# Changing a minibinder against a leucine-responsive regulatory protein

The target is the leucine-responsive regulatory protein from Granulosicoccus.

Target sequence: MDRFDKELLRHLQADASMSNAAIGDRIGLSASQISRRRTRLETQGVISRYRAELNPASVGLGLDAFVKVRLHSHSKASSVNFRELVSSLAAVRLACAITGDADYLLHVRLKDLQALAAFINEQLLAHPDVNEVRSDVVLELLKDDSTIQLD

Starting binder sequence: SDRERRERIDLGRALLADPDLLAAFGLRVEVDEDRGTIVMRRDGKEQEFTSPDGDRDLLFEAFATFMMSAFGRDPRFRRFLRRFRRRRRS

Predicted complex (target, then binder):
């Protein structure tokens, strides 16, 4: 990936509605060179997908929470069972195994506190492998930037 | 609504003030108001909720909401809730 690819990606992440000609004018490449580079980056999987960014509050998702989960055991079966549960839960935007005193960190987007309580009680605490759940409700999103820095 | 949220906050306080009801559910609850933390233990499992700015209203609201989710259909809880609502309206 050369300098021009990085500049192209920087512009696309800032505003994907820019035309190839407009990006080309900024970088010093023709629209056709931008088009070819864009196609190659898509084919290589550097550009994974295009999607609209939605405001969660505008679509009724008024609550974000970070939920730490600890399982009773670290057996392979427990890990597989929990990963299957998480993959089935639409409310879970992000799930990762983490270092420290918890096994998993979840970022959930839900309507309200009532939905969070139901999620915790019915999906997490009801699960036989789950031992401990710690939840932090997001009071304010200070920064929500999904761009990747390319230097 | 603000009125419904206020009722849940007041319910959370009333539930914490009734240790016999909590014990009947096999629930042990520890509250640290300075840290803004509630820990709930039942059936060998633990749940913790923290309000990092010490917002006690959110803490009590969350506790009441979790109790409604877990025990809202239990006749003893419903009897408590009826009594609680009657007391607030008188």
């Amino acid at each position: 990936m050369d300098r021009f690819d990085k500049e192209l990606l920087r512009h696309l992440q800032a505003d994907a509605s820019m035309s190839n000609a407009a990006i080309g004018d900024r970088i010093g490449l023709s629209a056709s060179q931008i088009s070819r580079r864009r196609t190659r980056l898509e084919t290589q999987g550097v550009i994974s997908r295009y999607r609209a960014e939605l405001n969660p509050a505008s679509v009724g998702l008024g609550l974000d929470a970070f939920v730490k989960v600890r399982l009773h055991s670290h057996s392979k079966a427990s890990s597989v069972n929990f990963r299957e549960l998480v993959s089935s839960l639409a409310a879970v935007r992000l799930a990762c195994a983490i270092t420290g005193d918890a096994d998993y960190l979840l970022h959930v987007r839900l309507k309200d506190l009532q939905a969070l309580a139901a999620f915790i009680n019915e999906q997490l605490l009801a699960h036989p492998d789950v031992n401990e759940v710690r939840s932090d409700v997001v009071l304010e999103l200070l920064k929500d930037d999904s761009t990747i820095q390319l230097d | 609504s603000d009125r419904e949220r206020r009722e849940r906050i007041d319910l959370g306080r009333a539930l914490l003030a009734d240790p016999d009801l909590l014990a009947a559910f096999g629930l042990r609850v520890e509250v640290d108001e300075d840290r803004g933390t509630i820990v709930m233990r039942r059936d060998g499992k633990e749940q913790e909720f923290t309000s990092p700015d010490g917002d006690r209203d959110l803490l009590f609201e969350a506790f009441a909401t979790f109790m409604m989710s877990a025990f809202g259909r239990d006749p003893r809880f419903r009897r408590f809730l009826r009594r609680f609502r009657r007391r607030r309206r008188s």

All structures and outcomes here are computed rather than measured, with each effect judged by comparing the scores of predicted interfaces.

## Design 1

What does Q47N, in the binder's third strand, do to the starting design?

Predicted affinity increases greatly, and this becomes the working design. Q47 lies against target I120 and L125, whereas the shorter N47 keeps only L125. The contacts do not explain so large a gain.

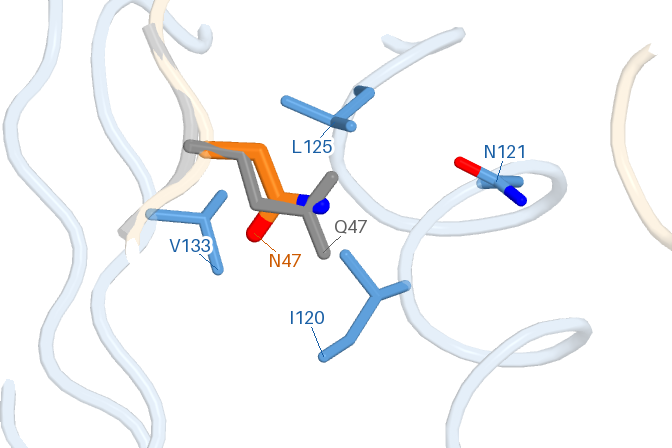
Q47N beside target I120, N121, L125 and V133, with the old side chain gray, the new one orange and target residues blue. The close-ups each come from a single predicted structure, whose polar contacts are dashed; the text follows the consensus of the predictions, so the two can differ.

## Design 2

How does N47R+F49I+A70M compare with the working design?

It is far inferior by the score and is dropped. Beforehand, binder N47 meets target L125, F49 meets target V137, and A70 grazes target N121. Afterwards the binder cannot be placed reliably, and no single change can be blamed.

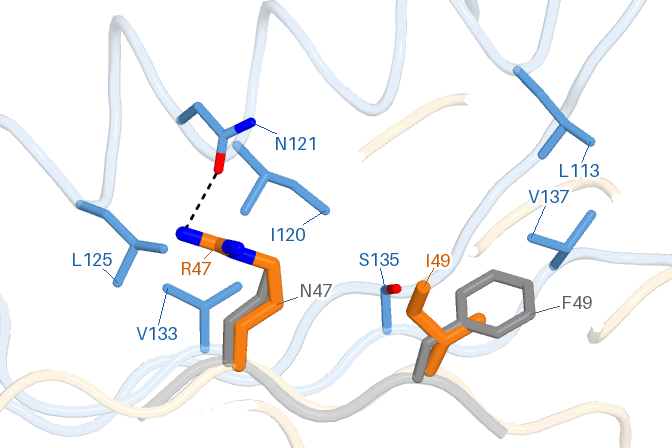
N47R and F49I among target residues including I120, L125 and V137.

## Design 3

What follows from N47R+L58E?

Predicted affinity decreases sharply, so the working design stands. Binder N47 and L58 sit by target L125 and L113 respectively, and the variant has no dependable pose. Putting charges beside these leucines may be costly, though neither change is tested alone.

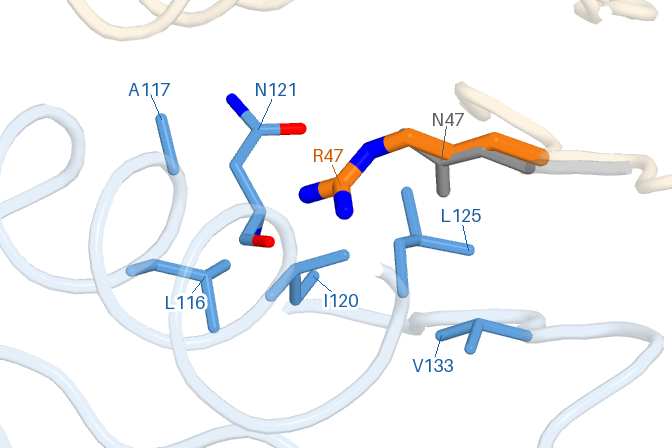
N47R laid onto the earlier pose, near target I120, N121 and L125.

## Design 4

How does the binder fare with F49D alone?

It is far inferior by the score, and F49 stays. The ring rests against target V137, while with aspartate the binding mode becomes uncertain. A small, charged side chain probably cannot replace that hydrophobic contact.

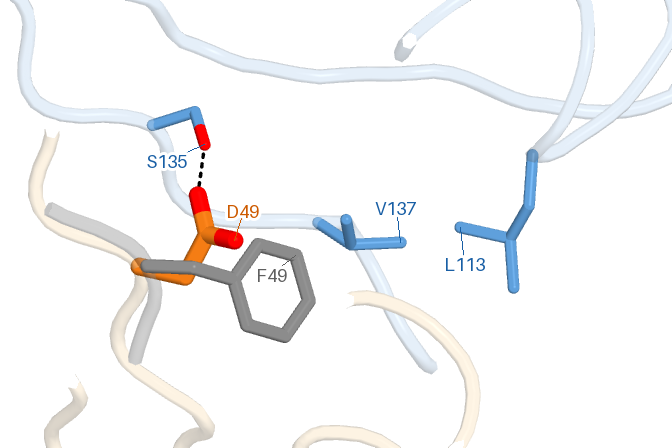
F49D with target L113, S135 and V137.

## Design 5

What about F49Y at the same position?

Predicted affinity decreases, and the change is discarded. Y49 contacts target I120 and S135 instead of V137. Binder T50 gains a hydrogen bond to target D136, and binder F66 leans on target N121. However, binder T65 and F66 both lose target A117, and F66 also loses target I120. Accommodating the added hydroxyl seems to disturb the packing of the binder's third helix.

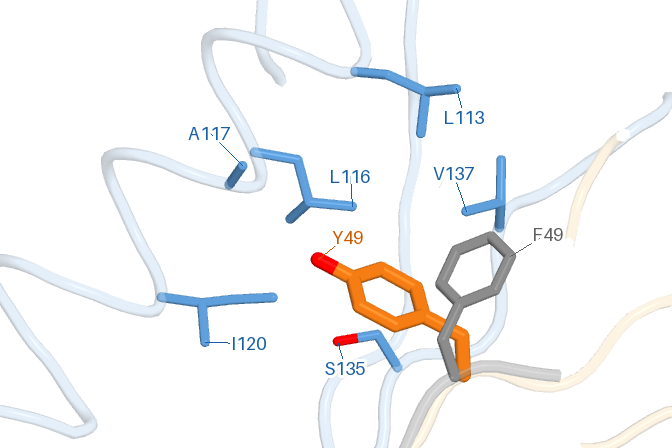
F49Y with target A117, I120, S135 and V137.

## Design 6

What is the effect of K45R+E61P+F66R?

By the score it is far inferior, and it is set aside. In the working design, K45 hydrogen-bonds to the target backbone at L125, H127 and V130, E61 touches target L113, and F66 covers target A117 and I120. No trustworthy complex emerges for the variant. Proline may distort the helix, or arginine may suit the hydrophobic patch poorly, but these causes cannot be separated.

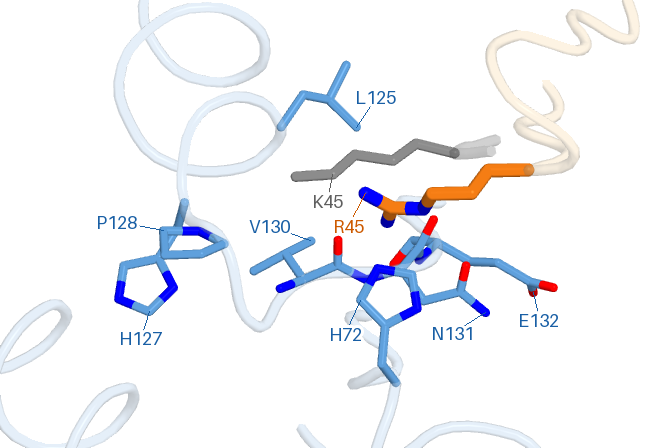
K45R laid onto the earlier pose, near target L125, H127 and V130.

## Design 7

Where does E48L+T65R+S69H leave predicted affinity?

It decreases steeply, and none of the changes is kept. Binder E48 lies along target R134, while binder T65 and S69 flank target A117, with S69 hydrogen-bonding to target N121. The variant's placement is unresolved, so crowding by the larger helix side chains is only a possibility.

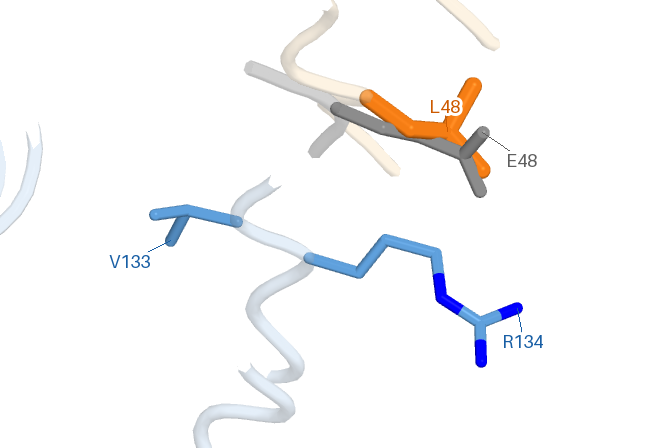
E48L laid onto the earlier pose, beside target V133 and R134.

## Design 8

What happens with T65S+S69N in the third helix?

The pair is superior by the score and enters the working design. S65 only brushes target L113, Q114 and A117, against which T65 sat. N69 trades target A117 for packing against A118 and N121, keeps the hydrogen bond to N121 and adds one to E122. Binder R8 also gains target Q114, and F49 gains target L113. The amide's longer polar reach plausibly helps, although its share is not isolated.

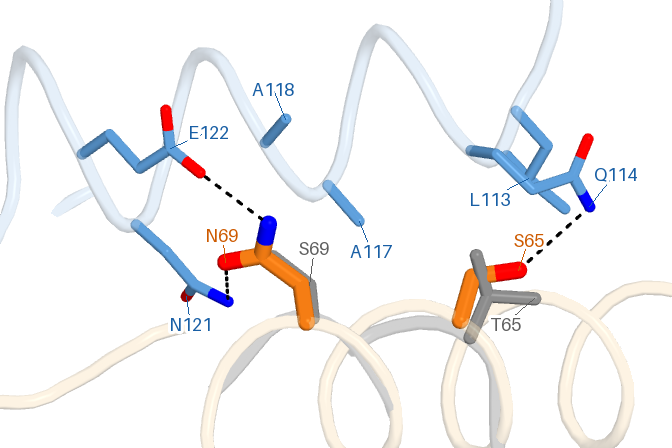
T65S and S69N facing target L113, Q114, A117, A118, N121 and E122.

## Design 9

How does E61R+F66I affect the prediction?

Predicted affinity decreases, leaving the working design as it is. R61 touches target L113 just as E61 does. I66 retains target A117 and the backbone hydrogen bond to N121, but misses I120. Binder F49 exchanges target L113 for S135, and binder N69 gains target A117. Isoleucine may lack the ring's reach, though the charge reversal could also matter.

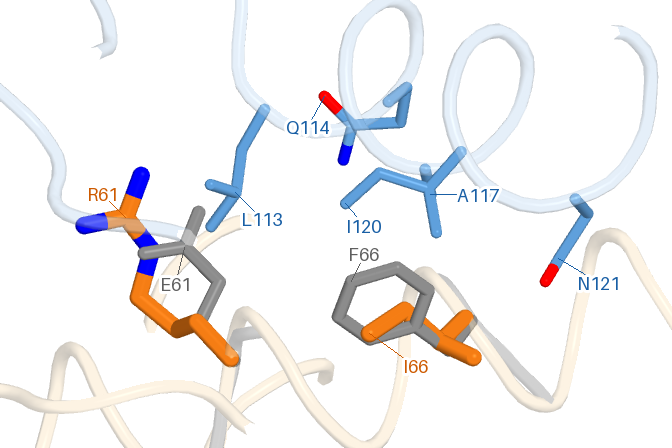
E61R and F66I with target L113, A117, I120 and N121.

## Design 10

What comes of D53R+S65L+A70M?

The result is about level by the score and is not adopted. L65 makes fuller contact with target L113 and Q114, while binder R8 loses Q114. Binder position 53 still has no lasting partner, and position 70 still only skims target N121. Position 65 apparently has room for more than serine.

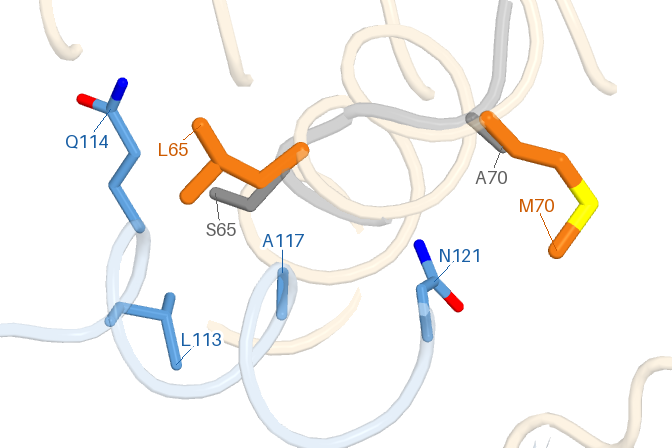
S65L and A70M near target L113, Q114, A117 and N121.

## Design 11

How does P52S+S65T+F66L measure up?

It proves far inferior by the score and is dropped. Binder P52 normally meets target L139, and F66 spans target A117 and I120, but the variant's contacts are too uncertain to read. Because earlier working designs tolerate T65, suspicion falls more on losing the rigid proline or the aromatic ring.

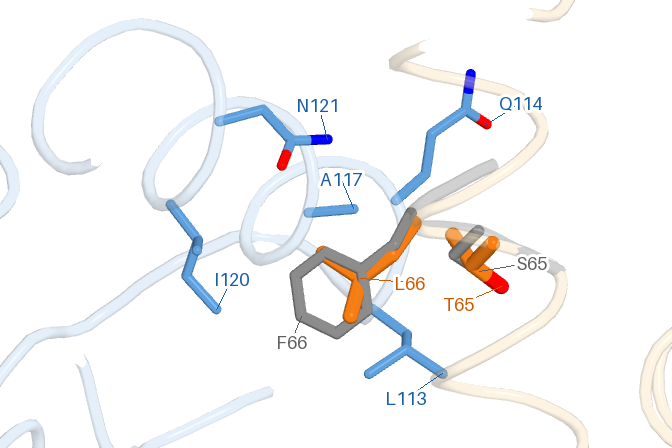
F66L and S65T with target L113, Q114, A117 and I120.

## Design 12

What does E46Q+N47Y+T50H do along the third strand?

Predicted affinity is essentially unchanged, so the working design stays. Q46 keeps its backbone pairing but no longer contacts target E132, whose charge E46 shares. Y47 reaches beyond target L125 to I120, V133 and S135, hydrogen-bonding to the last. H50 adds hydrogen bonds to target R134 and D136. Binder E48 gains a salt bridge with target R134, while binder A62 loses target L113. A richer set of contacts need not score higher.

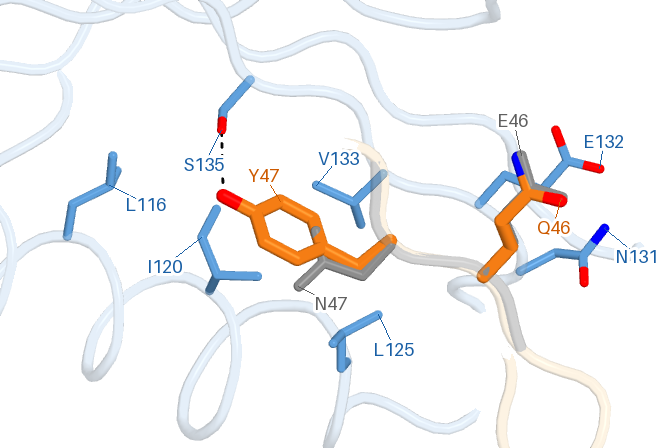
E46Q and N47Y with target I120, L125, E132, V133 and S135.

## Design 13

What is the outcome of R8K+E48D+E61F?

There is a large decrease in predicted affinity, and the changes are rejected. Binder R8, E48 and E61 contact target Q114, R134 and L113 respectively, and their replacements yield no convincing arrangement. R8K and E48D preserve charge but shorten reach, while E61F adds bulk. Any of them could be responsible.

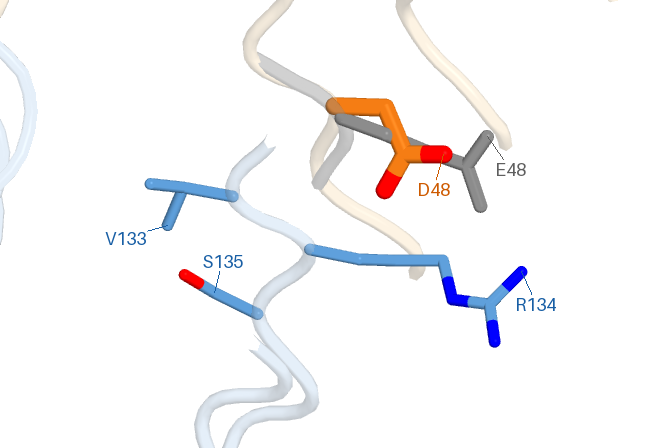
E48D beside target V133, R134 and S135.

## Design 14

How does the working design respond to E48I+P52R+L58M?

Predicted affinity increases, and all three changes are carried forward. I48 keeps the backbone hydrogen bonds to target V133 and S135 and the contact with R134, and now also meets E132. R52 touches target L139 as proline did, M58 remains marginal, and binder A62 loses target L113. Isoleucine favors strands and removes a negative charge near target E132, which may help, but the gain belongs to the set.

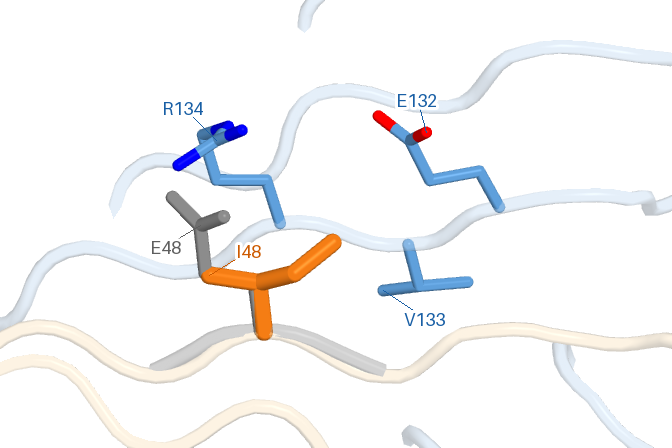
E48I beside target E132, V133 and R134.

## Design 15

What results from E61I+A70V?

This design is far inferior by the score and is not kept. I61 still meets target L113, V70 settles against target N121, and binder F49 and T50 gain contacts with target S135 and D136 respectively. Yet binder R52 loses target L139, and F66 loses target A117 and I120. The new side chains may shift the helix and unseat the ring.

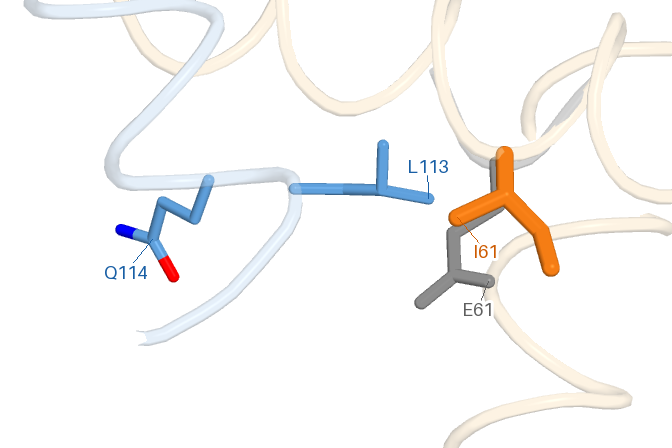
E61I next to target L113 and Q114.

## Design 16

What difference does E46N make?

The two designs are comparable by the score, and E46 stays. N46 preserves the backbone pairing with target N131 and V133 and replaces the like-charge encounter with E132 by a hydrogen bond. This suggests that the apparent repulsion costs little.

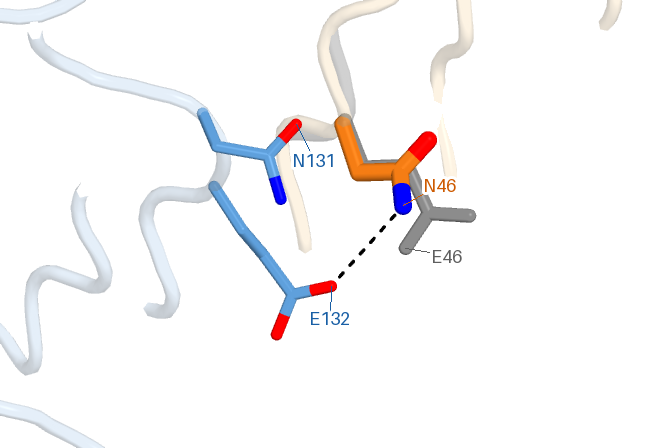
E46N next to target N131 and E132.

## The resulting binder

Design 14 is the best overall, far superior to the start by the score. It carries Q47N+E48I+P52R+L58M+T65S+S69N, and its interface is predicted with confidence.

Final sequence: SDRERRERIDLGRALLADPDLLAAFGLRVEVDEDRGTIVMRRDGKENIFTSRDGDRDMLFEAFASFMMNAFGRDPRFRRFLRRFRRRRRS

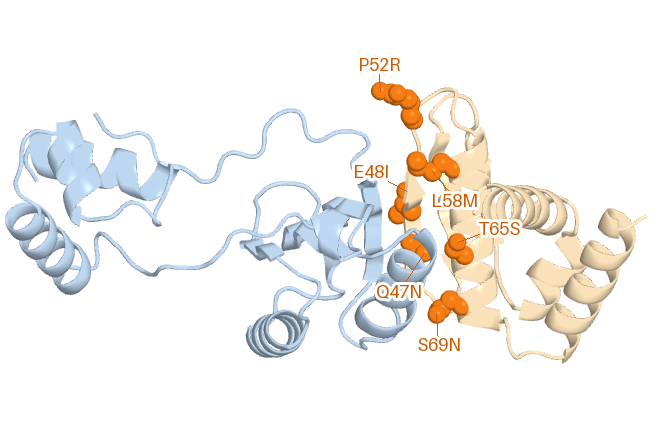
The whole final complex, with the target pale blue, the binder pale orange and side chains that differ from the start as orange spheres.

## What this target wants from a binder

The predictions favor a binder strand whose positions 46, 48 and 50 pair with the target backbone at N131, V133 and S135, with K45 bonding to the backbone just before that stretch. Asparagine at binder position 47 is the only gain traced to a single change. Isoleucine at 48 belongs to a favorable set, and 46 accepts glutamate or a neutral amide. Position 49 prefers phenylalanine, against target L113 and V137, over tyrosine and especially aspartate.

On the binder's third helix, the favored arrangement puts the F66 ring over target A117 and I120, and combines S65 with an N69 amide that bonds to target N121 and E122. Binder R8, R52 and E61 add contacts with target Q114, L139 and L113 respectively.

The predictions argue against replacing or displacing F66, and against arginine at 47, although those replacements occur only alongside other changes. Extra hydrogen bonds do not by themselves raise predicted affinity, so preserving the packing of F49 and F66 appears to be the safer priority.